The target is a bacterial mycothiol acetyltransferase.

Target sequence: MDIRIKPMESDAEIRGKAYVHWKAWQETYPGLVDQAYLEELTLEKCTDIAFRWPDHILVAKDGEKVVGFVGYGPSWDETLPETGEIYAIYILEAYYGRRVGYALMSAAAQRLSRYEKIAVWVLEGNRRAIGFYRRYGFLPDGTRKQITLGTVNTEIRMILSEKPQSDFDDVREEN

Starting nanobody: DVQLQASGGGSVQAGGSLRLSCVASQNVSDFYRIGWYRQVPGSQRERVALISYGIPSYAGSVEGRFTISRDNAKNSIYLQMNNLKPEDSAVYYCRAANSDDYWGQGTQVTVSS

This is the structural model for those sequences.
Amino acid sequence: MDIRIKPMESDAEIRGKAYVHWKAWQETYPGLVDQAYLEELTLEKCTDIAFRWPDHILVAKDGEKVVGFVGYGPSWDETLPETGEIYAIYILEAYYGRRVGYALMSAAAQRLSRYEKIAVWVLEGNRRAIGFYRRYGFLPDGTRKQITLGTVNTEIRMILSEKPQSDFDDVREEN
Amino acid sequence: DVQLQASGGGSVQAGGSLRLSCVASQNVSDFYRIGWYRQVPGSQRERVALISYGIPSYAGSVEGRFTISRDNAKNSIYLQMNNLKPEDSAVYYCRAANSDDYWGQGTQVTVSS
Repeated sequence: MDIRIKPMESDAEIRGKAYVHWKAWQETYPGLVDQAYLEELTLEKCTDIAFRWPDHILVAKDGEKVVGFVGYGPSWDETLPETGEIYAIYILEAYYGRRVGYALMSAAAQRLSRYEKIAVWVLEGNRRAIGFYRRYGFLPDGTRKQITLGTVNTEIRMILSEKPQSDFDDVREEN
Repeated sequence: DVQLQASGGGSVQAGGSLRLSCVASQNVSDFYRIGWYRQVPGSQRERVALISYGIPSYAGSVEGRFTISRDNAKNSIYLQMNNLKPEDSAVYYCRAANSDDYWGQGTQVTVSS
């Protein structure tokens, strides 16, 4: 498997990211997010989102197939000075355990290198994502918020204060 | 340079409604994040509503009462605030981001009991 991480650029990559966005939500959030809300997030909506806001997205590709993506930028938490944020990271389930998540995160962290810290918000019931973030080096800082995705959900904030350095072309994801 | 102009604040009795507007100098669809914050003097700003890559979310304290939206034709971001409580009194600021990060000037909301 030869996974390449790059900025999202071509129409094919944008459509691939849209598919990952839609599919990963359908794979991840049953039982965690309101079912009606999940059904309203159609592939068509994900495609519109991907074409409308293509910037600050890295894609993971297996050959020409987009198998994952990460969105990143500055933190919007005013209590976190000098902090970047991972807005979203998703990988097709068939690609779990193949270092794709670690490679995406490492590439996003390099794009966020001007920040002292990186934050992520994660649904408290999403044990797989929390485990992934913890293995990468994120730690909960005790902060919680409620968000509404159809119904009320709780997110926890996790902070990466010391970024791993990667010299590898691939990085093993531990899940 | 992007400019955000917030308006729609005012005084209202508890239980009432207000609609805040934020007019952008460029197409609001160019921003991957848009949101509303509020600040009471002596406190840090609190994020109350966010649209991130088209997906809205809300702080728990305003859940079910506030709705963020946008109108691309008017280059506007809205915050519909229903069932207002005295603790909602604050200066409300809109925020938008593309490669850069922009804030509106704020609009005062005062809710009397």

Nobody has measured binding here, so every structure and outcome we look at comes from a computer prediction.

We begin with two edits to the binder, numbered sequentially along its chain: phenylalanine 31 to tyrosine in CDR1, and arginine 95 to lysine in CDR3. Phe31 hydrogen-bonds through its backbone to the target's Trp53. Arg95 lies against the target's Trp76, hydrogen-bonds to its backbone and forms a salt bridge with Glu78. The pair comes out far behind in the prediction, with no reliable placement on the target. Both edits look conservative, but we cannot divide the blame between them. The starting design remains our reference, the best so far.

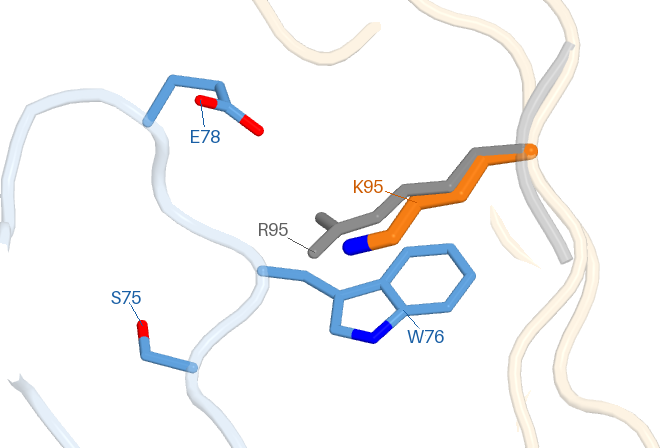
Arginine 95 to lysine, overlaid on the reference pose near the target's Ser75, Trp76 and Glu78, with the old side chain gray, the new one orange and target residues blue. Each close-up shows one of several predicted models, with close polar atoms joined by dashes; the text counts only contacts that most of the models share.

Next is serine 29 to lysine in CDR1, where the serine's backbone hydrogen-bonds to the target's Trp53. Predicted affinity decreases, and the binding arrangement becomes uncertain. Lysine has the same backbone atoms, so perhaps its long, positive side chain is unwelcome near the target's Arg52. We keep serine.

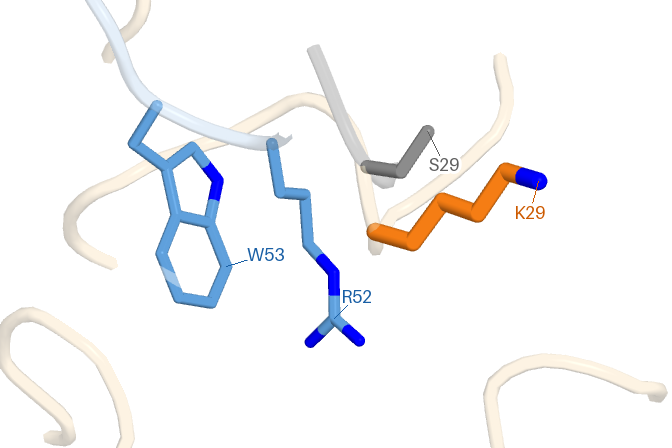
Serine 29 to lysine, with the target's Arg52 and Trp53.

Now we take phenylalanine 31 to isoleucine, alone, again at that backbone bond to the target's Trp53. The variant underperforms badly in silico and cannot be placed with confidence. A backbone contact does not explain this; the phenyl ring may support the loop's shape. Phe31 stays.

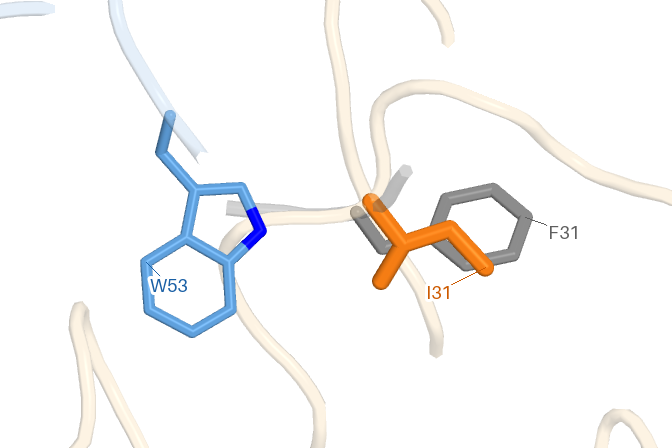
Phenylalanine 31 to isoleucine, overlaid on the reference pose beside the target's Trp53.

The next trial combines tyrosine 32 to tryptophan in CDR1 with leucine 50 to methionine in CDR2. Tyr32 rests against the target's Trp53 and Tyr87, hydrogen-bonding to the latter, while Leu50 meets the target's Trp76. The result is a predicted gain, and both edits enter the reference.

Trp32 keeps both aromatic neighbours without the hydrogen bond, and Met50 stays on Trp76. Elsewhere, the binder's Arg47 settles against Trp76 and its Ile55 reaches the target's Ile147 and Leu149. The binder's Tyr53 lets go of Tyr87, and its Arg70 leaves Trp53. A broader ring or a more flexible side chain might improve the seating, but this trial cannot tell us which matters.

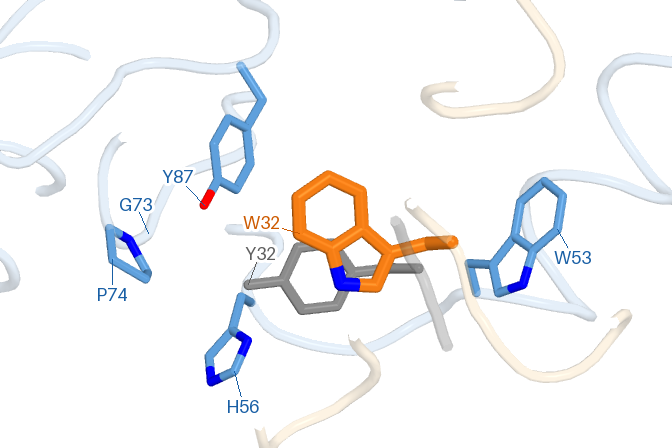
Tyrosine 32 to tryptophan, among the target's Trp53, His56, Gly73, Pro74 and Tyr87.

From there we try tryptophan 32 to isoleucine together with alanine 97 to lysine in CDR3. Trp32 sits against the target's Trp53 and Tyr87, and Ala97 against its Trp76. Predicted affinity drops sharply, leaving no dependable model of the complex. Removing an aromatic surface could be responsible, as could crowding Trp76 with a long, charged side chain. Neither edit is kept.

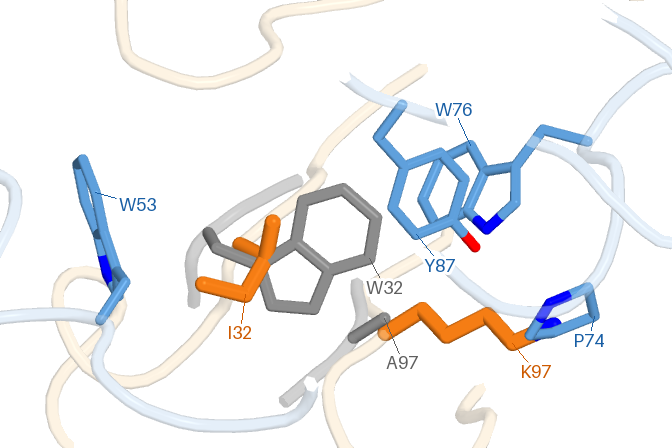
Tryptophan 32 to isoleucine and alanine 97 to lysine, overlaid on the reference pose with the target's Trp53, Pro74, Trp76 and Tyr87.

What about arginine 95 to tyrosine? In the current reference, this arginine lies along the target's Trp76 and pairs with Glu78. We get a large predicted loss and an unresolved binding mode. Tyrosine could offer ring contact but no salt bridge, which suggests that arginine's combination of charge, reach and a flat tip matters.

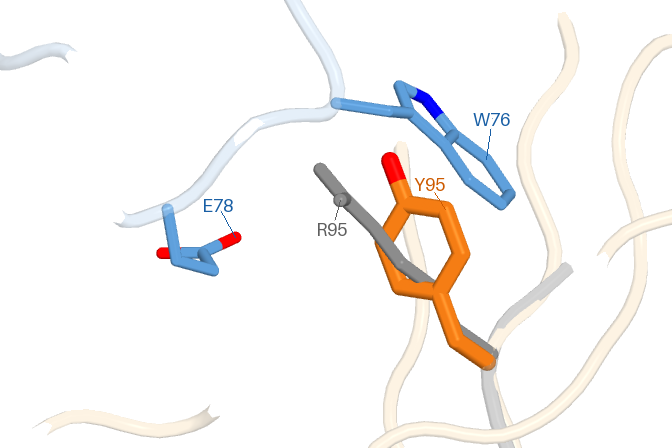
Arginine 95 to tyrosine, overlaid on the reference pose by the target's Trp76 and Glu78.

We turn to glycine 35 to arginine, at the end of CDR1, where the glycine only grazes the target's Trp76. This comes out far behind in the prediction, with no trustworthy fit. The likely trouble is space, since the absence of a side chain may be what leaves room for Trp76.

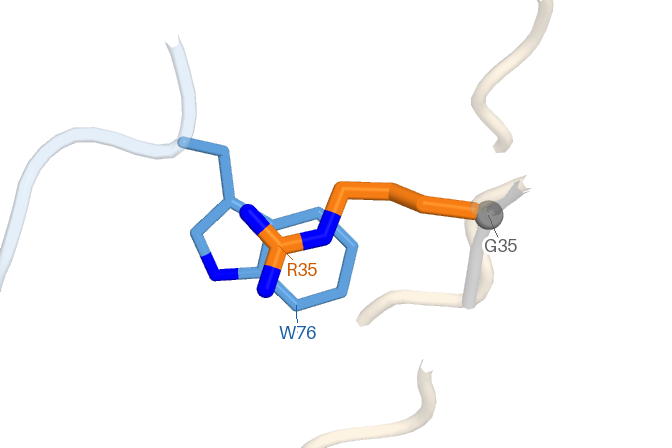
Glycine 35 to arginine, overlaid on the reference pose next to the target's Trp76.

Nearby in CDR1, the next edit is arginine 33 to glycine. Arg33 contacts the target's Trp76 and Tyr87 and forms a salt bridge with Glu85. In silico, the variant underperforms by a wide margin, and its position on the target is unclear. Glycine can supply neither the packing nor the charge, which plausibly accounts for the loss.

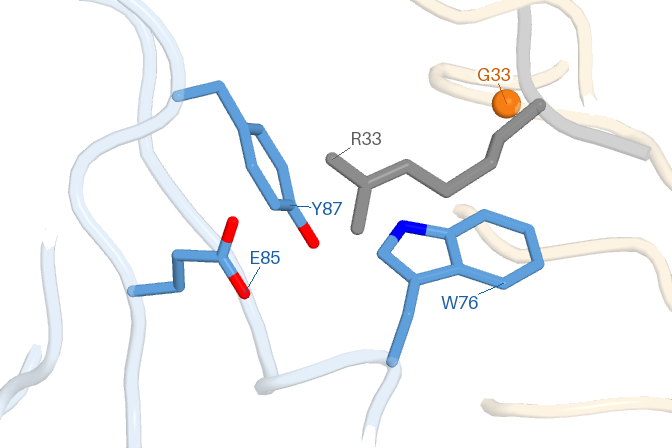
Arginine 33 to glycine, with the target's Trp76, Glu85 and Tyr87.

Over in CDR2, we have proline 56 to threonine. The proline's backbone hydrogen-bonds to the backbone of the target's Thr148. The edit brings a predicted loss, and the complex is no longer modelled convincingly. Threonine could in principle make the same bond, so proline's contribution may be to hold the backbone in the shape that presents it.

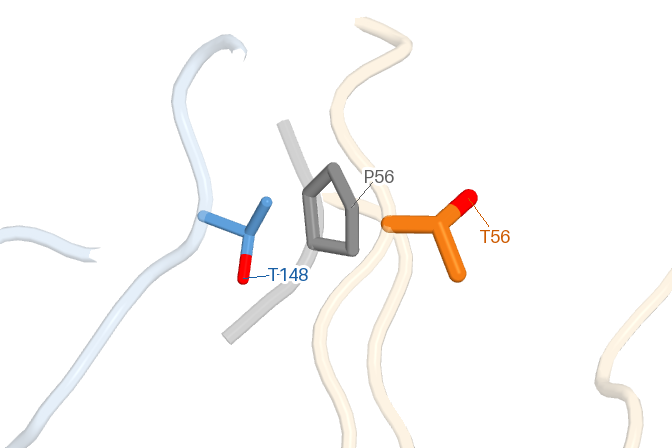
Proline 56 to threonine, beside the target's Thr148.

Now consider tryptophan 32 to tyrosine, restoring the original residue against the target's Trp53 and Tyr87 while keeping Met50. Predicted affinity is essentially unchanged, and the reference keeps tryptophan. Tyrosine touches both rings and recovers its hydrogen bond to Tyr87, so either aromatic seems to serve. Because this variant differs from the start only by Met50, it also points to methionine as the main source of the earlier pair's gain.

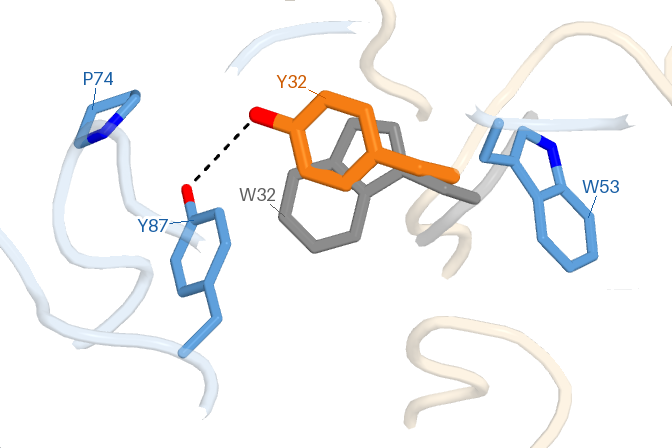
Tryptophan 32 to tyrosine, with the target's Trp53, Pro74 and Tyr87.

We return to CDR3 for arginine 95 to aspartate, replacing the residue that contacts the target's Trp76 and Glu78. Predicted affinity decreases steeply, and no credible arrangement emerges. Aspartate is short and would bring a negative charge toward Glu78. Charge may not be the whole story, since lysine also fares poorly here, although that trial includes another edit.

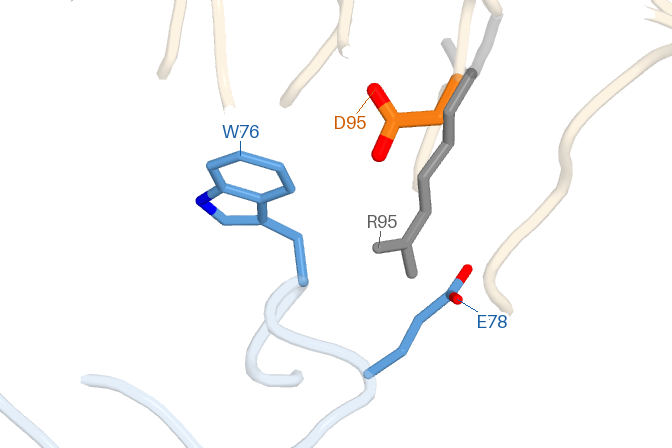
Arginine 95 to aspartate, near the target's Trp76 and Glu78.

Next comes glycine 54 to glutamate in CDR2, where the glycine makes only glancing contact with the target's Trp53. The variant outperforms the reference in silico and takes its place. Glu54 lies against Trp53 and forms a salt bridge with the target's Arg52. It also comes close to the target's negatively charged Asp48, but the new contacts apparently outweigh that repulsion.

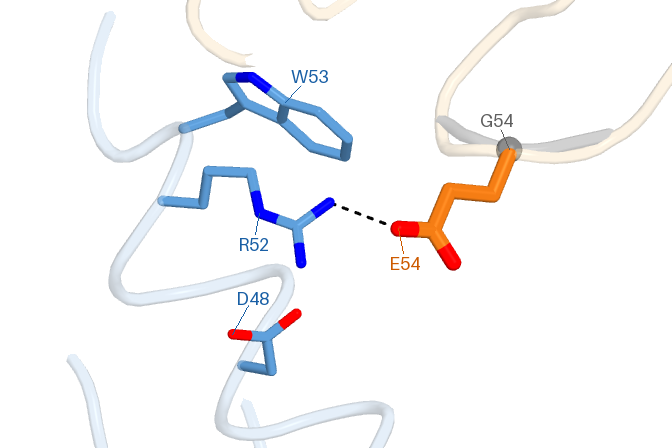
Glycine 54 to glutamate, with the target's Asp48, Arg52 and Trp53.

With Glu54 in place, we try methionine 50 to phenylalanine, at its contact with the target's Trp76. The two designs come out level in the prediction, so methionine stays. Phe50 still meets Trp76. The binder's Arg45 gains contact with Glu78, and its Arg47 reaches Trp121 but loses a hydrogen bond to the Trp76 backbone. The binder's Arg70 also nears the like-charged Arg52. These shifts may simply cancel out.

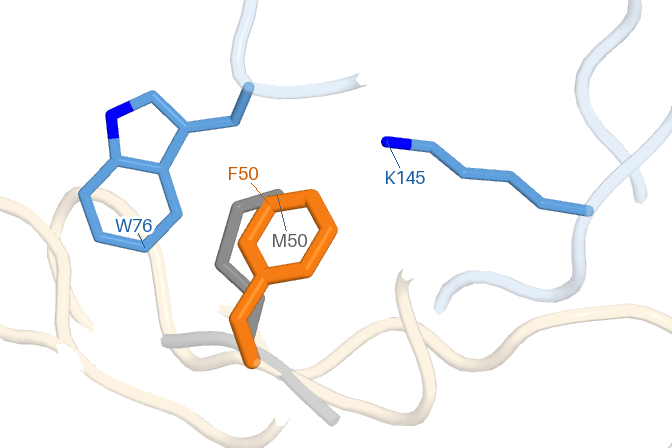
Methionine 50 to phenylalanine, with the target's Trp76 and Lys145.

Then there is arginine 33 to tryptophan, at the position touching the target's Trp76, Tyr87 and Glu85. The predicted loss is large, and the binder's placement is uncertain. Neither a bulky ring nor glycine substitutes for this arginine, so the salt bridge to Glu85, which both give up, is probably important.

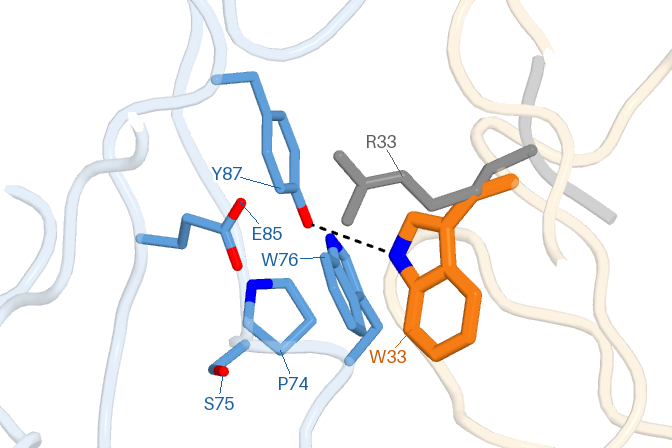
Arginine 33 to tryptophan, among the target's Pro74, Ser75, Trp76, Glu85 and Tyr87.

We move to alanine 96 to valine in CDR3, a position that only brushes the target's Trp76. Predicted affinity increases, and valine joins the reference. It has just as little contact with Trp76, so the contacts do not explain the gain. Valine might steady the loop between the binder's Arg95 and Ala97.

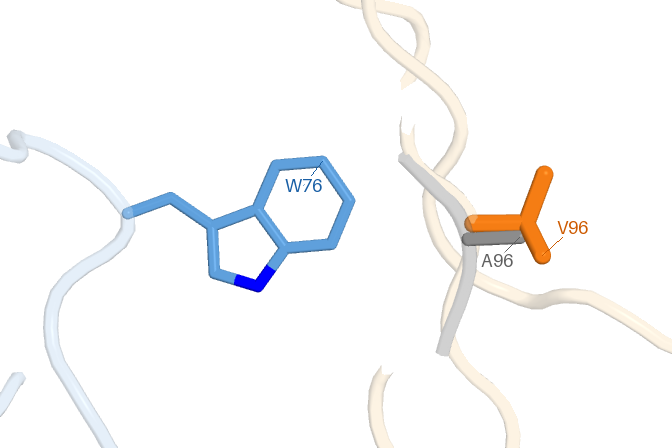
Alanine 96 to valine, near the target's Trp76.

That gives us the best design overall, carrying tyrosine 32 to tryptophan, leucine 50 to methionine, glycine 54 to glutamate and alanine 96 to valine. It comes out far ahead of the start in the prediction, with a confidently modelled interface.

Final nanobody: DVQLQASGGGSVQAGGSLRLSCVASQNVSDFWRIGWYRQVPGSQRERVAMISYEIPSYAGSVEGRFTISRDNAKNSIYLQMNNLKPEDSAVYYCRVANSDDYWGQGTQVTVSS

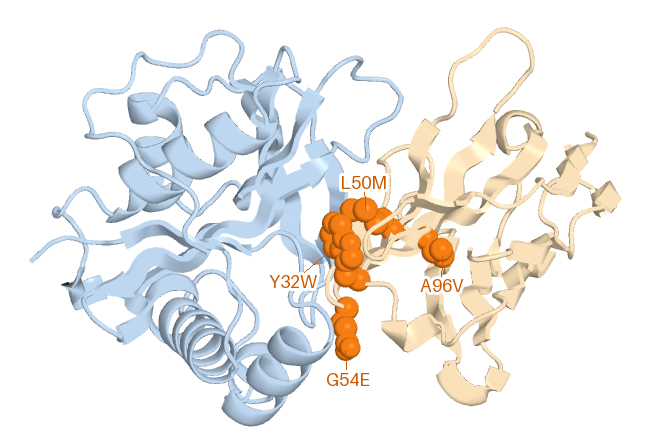
The final complex, with the target pale blue, the binder pale orange and the side chains that differ from the start as orange spheres.

So what does this target want? The predictions favor a binder that surrounds the target's Trp76 and pairs arginines with the acidic residues nearby: Arg33 with Glu85, Arg95 with Glu78 and framework Arg47 with Asp77. Around that same tryptophan, they favor methionine or phenylalanine at binder position 50, glycine at 35 and valine at 96, with Ala97, Tyr37 and Arg47 adding contact. The framework positions are not tested by any edit.

Toward the target's Trp53 and Tyr87, the predictions favor tryptophan or tyrosine at binder position 32, with glutamate at 54 reaching the target's Arg52. Further along CDR2, the binder's Ile55 meets the target's Trp25, Ile147 and Leu149, while Pro56 and Tyr58 make backbone bonds to the target's Thr148 and Gln146.

What they disfavor in the binder is replacing Arg33 or Arg95, putting a long, positive side chain at 29 or 35, and swapping out Phe31 or Pro56, whose side chains seem to matter even where the bond to the target runs through the backbone.